The binder covers a surface formed mainly by the strands of its target, a Lar family restriction alleviation protein, along with a loop between them. Hydrophobic and aromatic side chains lie there among charged ones. All structures and outcomes here are computed predictions, and none has been checked by experiment.

Target sequence: MELKRCPECGGVATVIHMYDAYDRADFGWDAGCGRYRTGDGLHTKKMKVSGLPSKEKAIEAWNRMADNG

Starting design, a 93-residue minibinder: SEELREVVEEIFRAEGNDVEIKVRVWFDEDKGRWLAQVDIKLKSQPEPVRANLLGRSEEQVIAKAVAILREALEDIRREGEIIRRYRPSVIEN

Structure prediction before any mutation:
């Protein structure tokens, strides 16, 4: 399953497991625009989804958001 | 942070040009927590070691980052490599 591009900037999206390596605490999976996440300052909307229970669910949630705008 | 700078310098003294270290710290509004991301890349290892850390304050998440880096330094001194204990996933389109 592929990540759709960011609907705001057209940039590449990524998925990441938000796992706290020190406390071994799982905060779920995030997916979103790579440029939004790095704080490029050019986005006007929140271009990510957070806290999904799996990689696949994070990708699905992001792609659904990207389709709806 | 002085502790963060000190441990980074110690790792560079141990590995010189054979190591790259990146530490990013920011507040994540969705999680209501501070995040730190630590990336350590040794030339001798094909994959960088990447650890995500969350905390209730900037100071707390930096302290966690320092602990991760000190553990990496010990691994380097003892084993000549960083033992992989942390695996954040990143997939690019």
């Amino acid at each position: 399953m592929e990540l759709k591009r960011c609907p705001e900037c057209g940039g590449v999206a990524t998925v990441i497991h938000m796992y706290d390596a020190y406390d071994r605490a799982d905060f779920g999976w995030d997916a979103g625009c790579g440029r939004y996440r790095t704080g490029d300052g050019l986005h006007t909307k929140k271009m990510k989804v957070s806290g999904l229970p799996s990689k696949e669910k994070a990708i699905e949630a992001w792609n659904r958001m990207a389709d709806n705008g | 942070s002085e502790e963060l700078r000190e441990v980074v310098e110690e790792i560079f003294r141990a590995e010189g040009n054979d190591v790259e270290i990146k530490v990013r710290v920011w507040f994540d509004e969705d999680k209501g927590r501070w995040l730190a991301q630590v990336d350590i890349k040794l030339k001798s290892q094909p994959e960088p070691v990447r650890a995500n850390l969350l905390g209730r304050s900037e100071e707390q998440v930096i302290a966690k980052a320092v602990a991760i880096l000190r553990e990496a330094l010990e691994d380097i001194r003892r084993e000549g490599e960083i033992i992989r204990r942390y695996r954040p996933s990143v997939i690019e389109n």

Mutations are always in the binder, and each step is compared with the baseline, the best design so far.

## Step 1: L35V

Leu35, in strand 2, rests against target Met18. With valine, the design is predicted to bind far better and becomes the baseline. Val35 keeps the same partner, so the shorter, β-branched side chain may fit more comfortably or steady the strand.

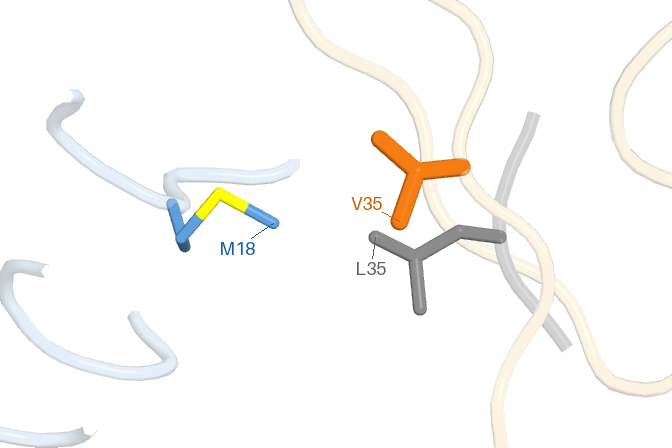
L35V beside target Met18, with the old side chain gray, the new one orange and the target blue. Throughout, dashed lines are the polar contacts of just the one model drawn; a bond that most other predictions lack is treated as absent in the text.

## Step 2: R24E, L54F, V90P

Arg24 (strand 1) grazes target Thr38 and Asp40, and loop residue Val90 grazes Val15 and Ile16. Leu54 (strand 3) lies against target Asp20 and Phe27, its backbone hydrogen-bonded to Asp20. The combination ranks far worse. Glu24 forms a salt bridge with target Arg37, Phe54 also reaches Met18 and Tyr19, and Pro90 disengages. Binder Lys31 loses target Met18 and Phe27, which may contribute.

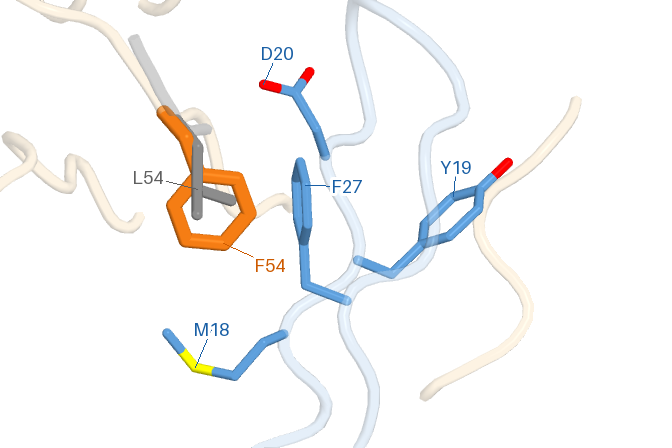
L54F with target Met18, Tyr19, Asp20 and Phe27.

## Step 3: K31R, Q37R

Loop residue Lys31 contacts target Met18 and Phe27 and pairs with target Asp30; Gln37 (strand 2) skims Ile16. The ranking hardly moves, and the baseline stays. Arg31 adds a hydrogen bond to the target Phe27 backbone, while position 37 remains peripheral.

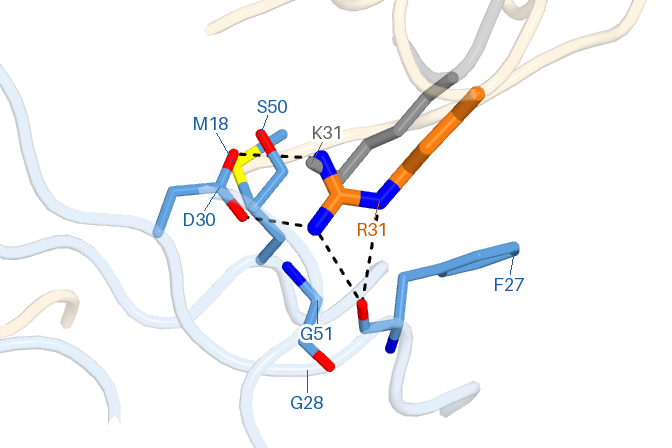
K31R near target Met18, Phe27 and Asp30.

## Step 4: A51S, E92D

Ala51 (strand 3) and Glu92 (tail) brush target Ala21 and Thr14, respectively. Predicted binding is essentially unchanged, and neither mutation is kept. Ser51 stays marginal and Asp92 has no lasting partner, suggesting that both contribute little.

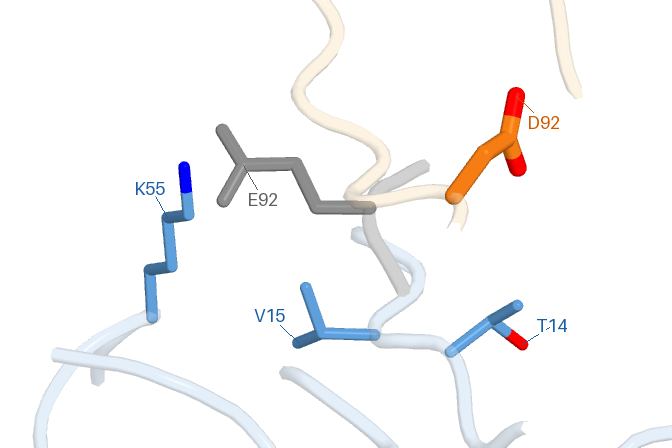
E92D with target Thr14, Val15 and Lys55.

## Step 5: K31R, R33K, E92P

Lys31 and Arg33 (strand 2) both lean on target Phe27, while Glu92 brushes Thr14. This design scores above the baseline and replaces it. Arg31 again bonds to the target Phe27 backbone, Lys33 retains Phe27, and Pro92 has no stable contact. Since K31R brings no gain in step 3, R33K or a proline-stiffened tail may matter, but neither is isolated.

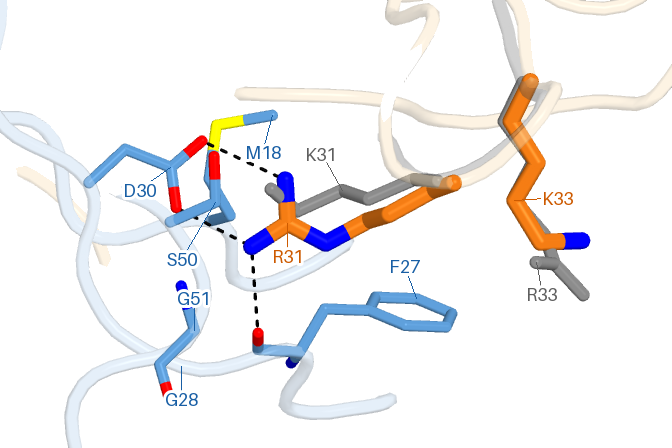
K31R and R33K near target Met18, Phe27 and Asp30.

## Step 6: A51K, K64R

Ala51 brushes target Ala21; Lys64 (helix 2) bridges to target Asp20 and Asp23 and lies against Tyr22. The pair ranks level with the baseline and is set aside. Lys51 settles against Ala21 while Arg64 loses the Asp20 bridge, possibly an even trade.

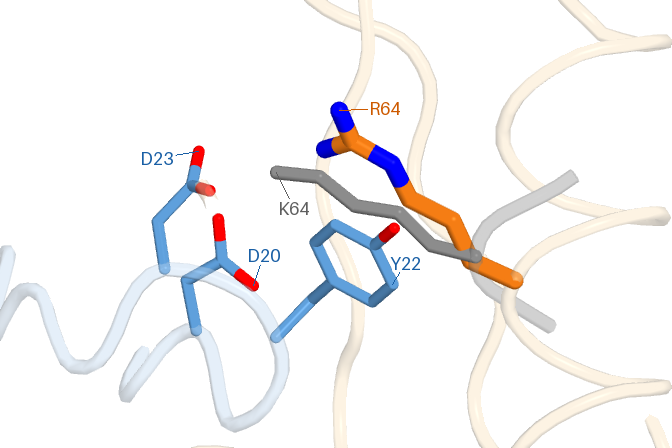
K64R with target Asp20, Tyr22 and Asp23.

## Step 7: D28L, A51S, P88L

Asp28 (strand 1) pairs with target Lys48, close to target Asp30. Ala51 grazes target Ala21, and loop residue Pro88 sits against His17 and Tyr19. The modelled interaction gets weaker. The binder shifts, bringing Leu28 against target Met18 and Arg37, while Leu88 detaches and Ser51 stays marginal. Lost salt bridges, from binder Asp28 to Lys48 and binder Asp30 to Lys46, plausibly contribute.

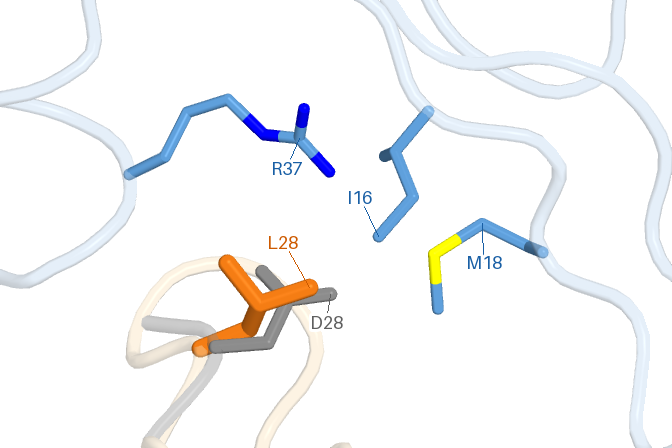
D28L with target Ile16, Met18 and Arg37, the old binder overlaid on the new pose.

## Step 8: L54M

Leu54 nestles against target Asp20 and Phe27. Methionine is computed to be unfavorable. It keeps Phe27 and the backbone hydrogen bond but trades packing against Asp20 for Met18. The flexible, unbranched chain may fit this spot less well.

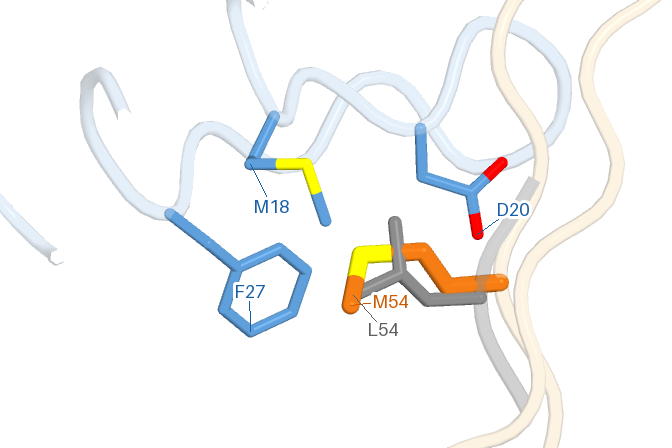
L54M with target Met18, Asp20 and Phe27.

## Step 9: R24E, L53V

Binder Arg24 sits near the like charge of target Arg37, and Leu53 (strand 3) covers target Ala21 and Tyr22. The design is predicted to bind better, so both mutations carry forward. Glu24 forms a salt bridge with Arg37, while Val53 makes only light contact. Turning repulsion into attraction is a likely benefit, although R24E is also in the poorly ranked step 2, and valine may help its strand.

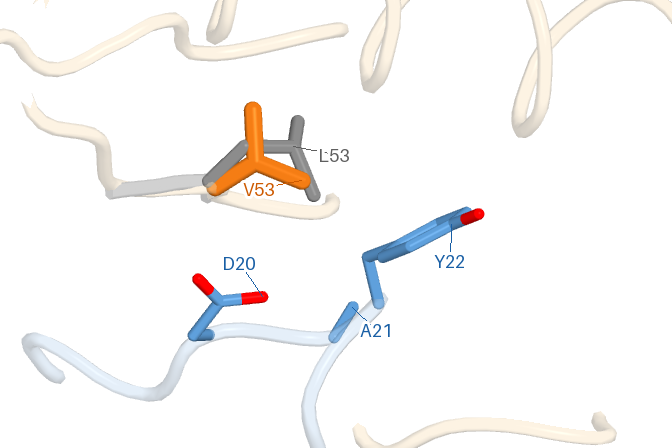
L53V with target Asp20, Ala21 and Tyr22.

## Step 10: Q37R, L54F

Gln37 skims target Ile16, and Leu54 meets Asp20 and Phe27. The result scores below the baseline. Binder Arg37 presses on target Ile16 but approaches target Arg37, perhaps at an electrostatic cost. Phe54 adds target Met18 and loses its backbone bond to Asp20.

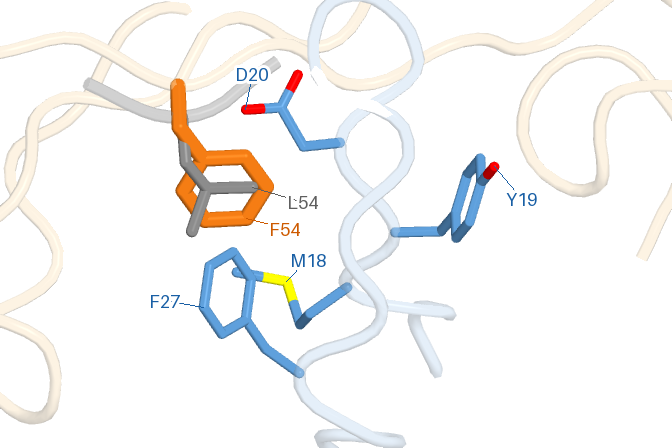
L54F beside target Met18, Tyr19, Asp20 and Phe27.

## Step 11: K22P, L54F

Lys22 (strand 1) has no regular target partner, whereas Leu54 has Asp20 and Phe27. Together the mutations rank worse. Phe54 again gains target Met18 and loses its hydrogen bond. Pro22 stays off the target, but its missing backbone NH could disturb the binder's sheet.

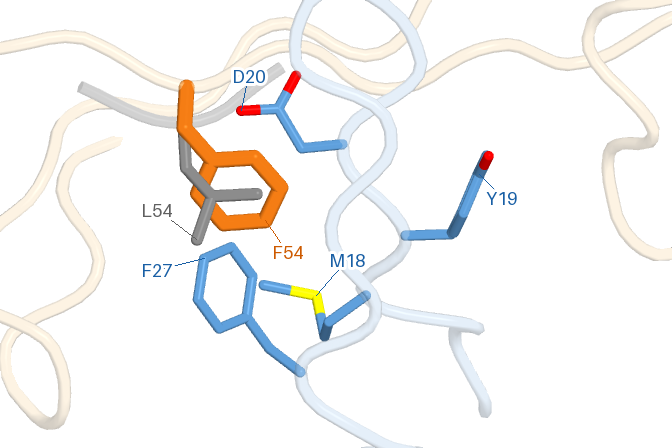
L54F among target Met18, Tyr19, Asp20 and Phe27.

## Step 12: L54F

Leu54, against target Asp20 and Phe27, now changes alone. The modelled interaction is about as strong as before, and leucine stays. Phe54 gains target Met18 but loses its hydrogen bond, and binder Lys64 loses both salt bridges. Added packing may offset these losses, suggesting that the declines in steps 2, 10 and 11 involve the accompanying mutations.

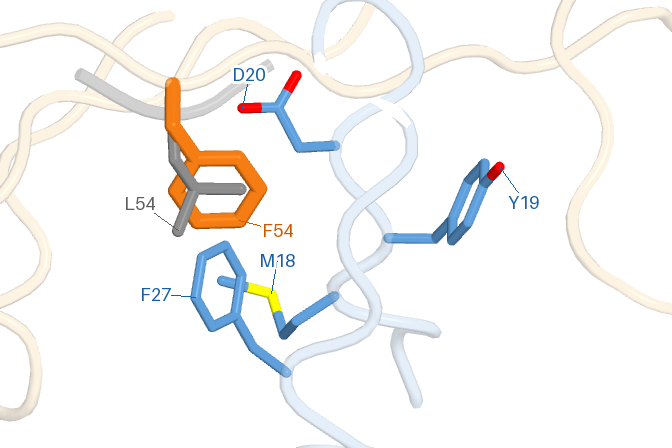
L54F and target Met18, Tyr19, Asp20 and Phe27.

## Step 13: E29Y, L54R

Loop residue Glu29 grazes target Tyr36; Leu54 contacts Asp20 and Phe27. This pair is computed to be strongly unfavorable. Tyr29 finds no stable partner, Arg54 keeps leucine's contacts, and binder Asn52 loses its hydrogen bond to the target His17 backbone. Burying a charge beside Phe27 may be costly, though E29Y could share responsibility.

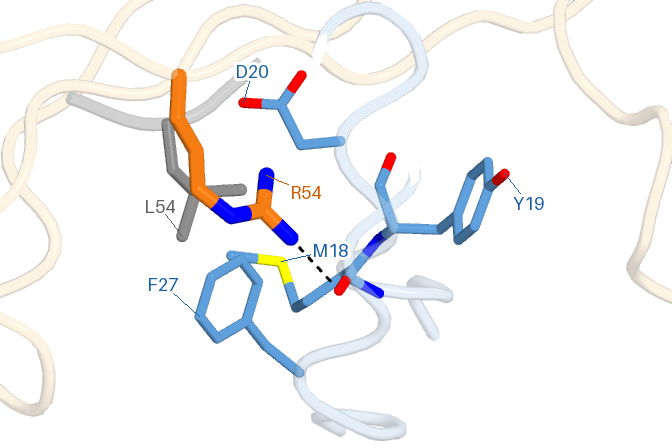
L54R with target Met18, Tyr19, Asp20 and Phe27.

## Step 14: L42F

Leu42 (strand 2) makes no sustained target contact. Phenylalanine ranks about the same and is not kept, probably because it too lies outside the interface.

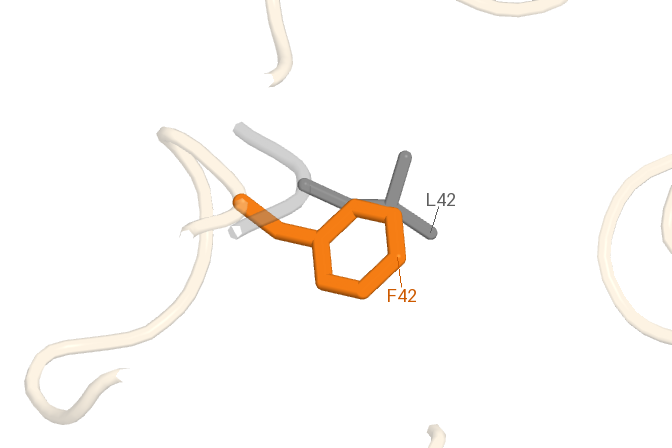
L42F, with no target residue near enough to draw.

## Step 15: L54Q, P92S

Leu54 touches target Asp20 and Phe27, and Pro92 brushes Val15. The design is predicted to bind worse. Gln54 keeps Phe27 and its backbone bond but loses packing against Asp20, and binder Asn52 releases target His17. Ser92 gains a backbone hydrogen bond with target Val15, apparently too little to compensate.

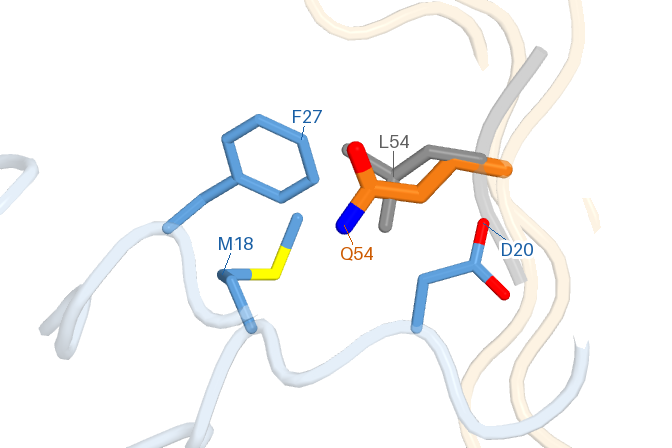
L54Q with target Met18, Asp20 and Phe27.

## Step 16: R85Y

Loop residue Arg85 lightly contacts target Arg24. Tyrosine leaves the ranking much as it is, so the baseline holds. Tyr85 rests on target Ala21, a small surface that seems to add little.

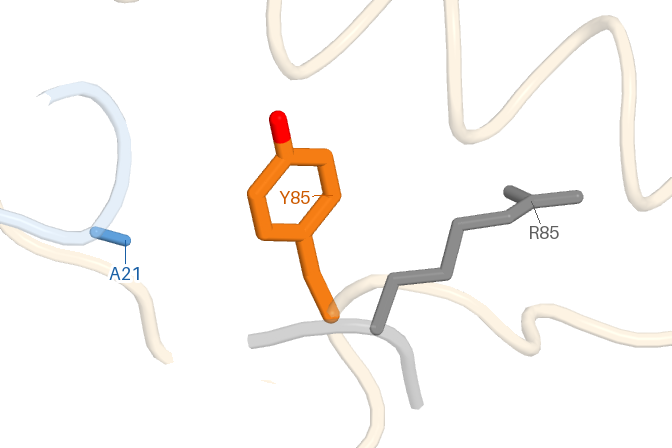
R85Y beside target Ala21.

## Step 17: R87V

Arg87, in the same loop, skims target Tyr19. The mutation is computed to be neutral and is dropped. Val87 has no lasting partner, suggesting that the original contact is dispensable.

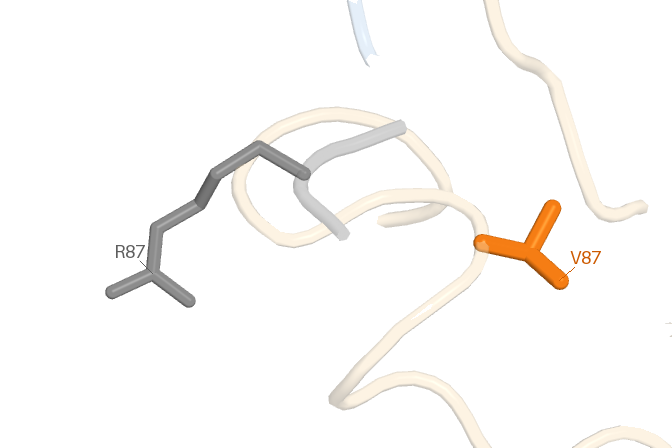
R87V, the old binder overlaid on the new pose, with no target residue near enough to draw.

## Step 18: D30A, Q37D, N93D

Binder Asp30, in a loop, forms salt bridges with target Lys46 and Lys48 and a hydrogen bond with Ser50. Gln37 skims target Ile16, and terminal Asn93 is unengaged. The design scores far below the baseline. Ala30 only grazes Lys48 and Ser50, neither new aspartate engages, and binder Asn52 loses target His17. Removing the Asp30 carboxylate is the likeliest cause, though it is not tested alone.

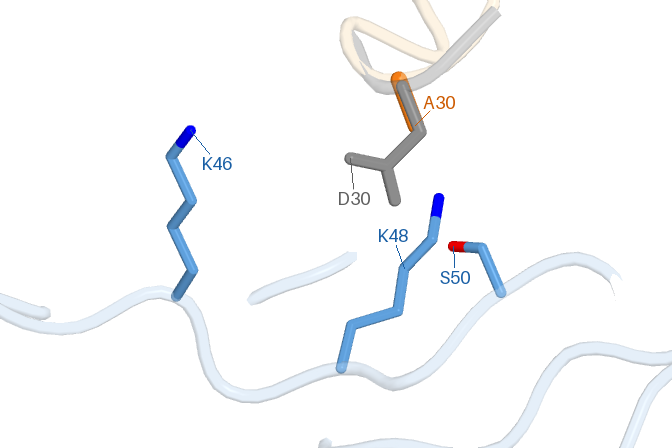
D30A with target Lys46, Lys48 and Ser50.

## The resulting design

The best design comes from step 9 and carries R24E, K31R, R33K, L35V, L53V and E92P. It ranks far better than the start, and its interface is predicted with confidence.

Final sequence: SEELREVVEEIFRAEGNDVEIKVEVWFDEDRGKWVAQVDIKLKSQPEPVRANVLGRSEEQVIAKAVAILREALEDIRREGEIIRRYRPSVIPN

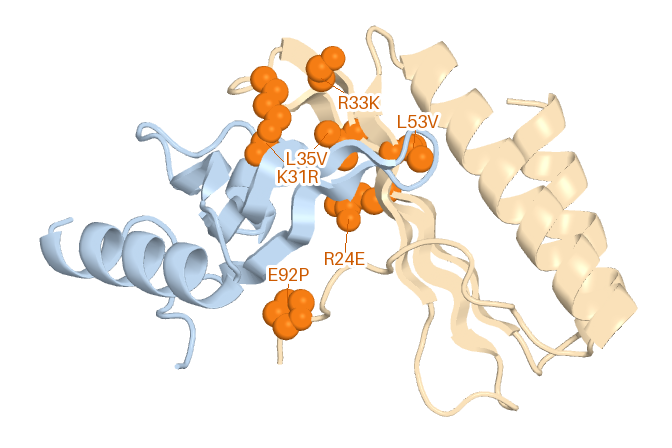
The final complex, with the target pale blue, the binder pale orange and side chains that differ from the start as orange spheres.

## What this target wants

Around target Met18 and Phe27, the predictions favor compact, branched hydrophobic side chains: valine at binder position 35, the only gain traced to a single mutation, and leucine at 54. The long side chains of binder Arg31 and Lys33 also cover Phe27, and Arg31 pairs with target Asp30.

Around that patch, they favor complementary charges. Binder Glu24 meets target Arg37, binder Asp28 and Asp30 meet the target's Lys46 and Lys48 patch, and binder Lys64 meets target Asp20 and Asp23. Binder Asn52 supplies hydrogen bonds to the target backbone at His17 and Ala21.

The predictions argue against methionine at 54 and, less certainly because the mutations come in groups, against polar or charged residues there, proline in strand 1, and removing the acids at 28 or 30. Extra contact alone, as with phenylalanine at 54 or tyrosine at 85, does not ensure better predicted binding.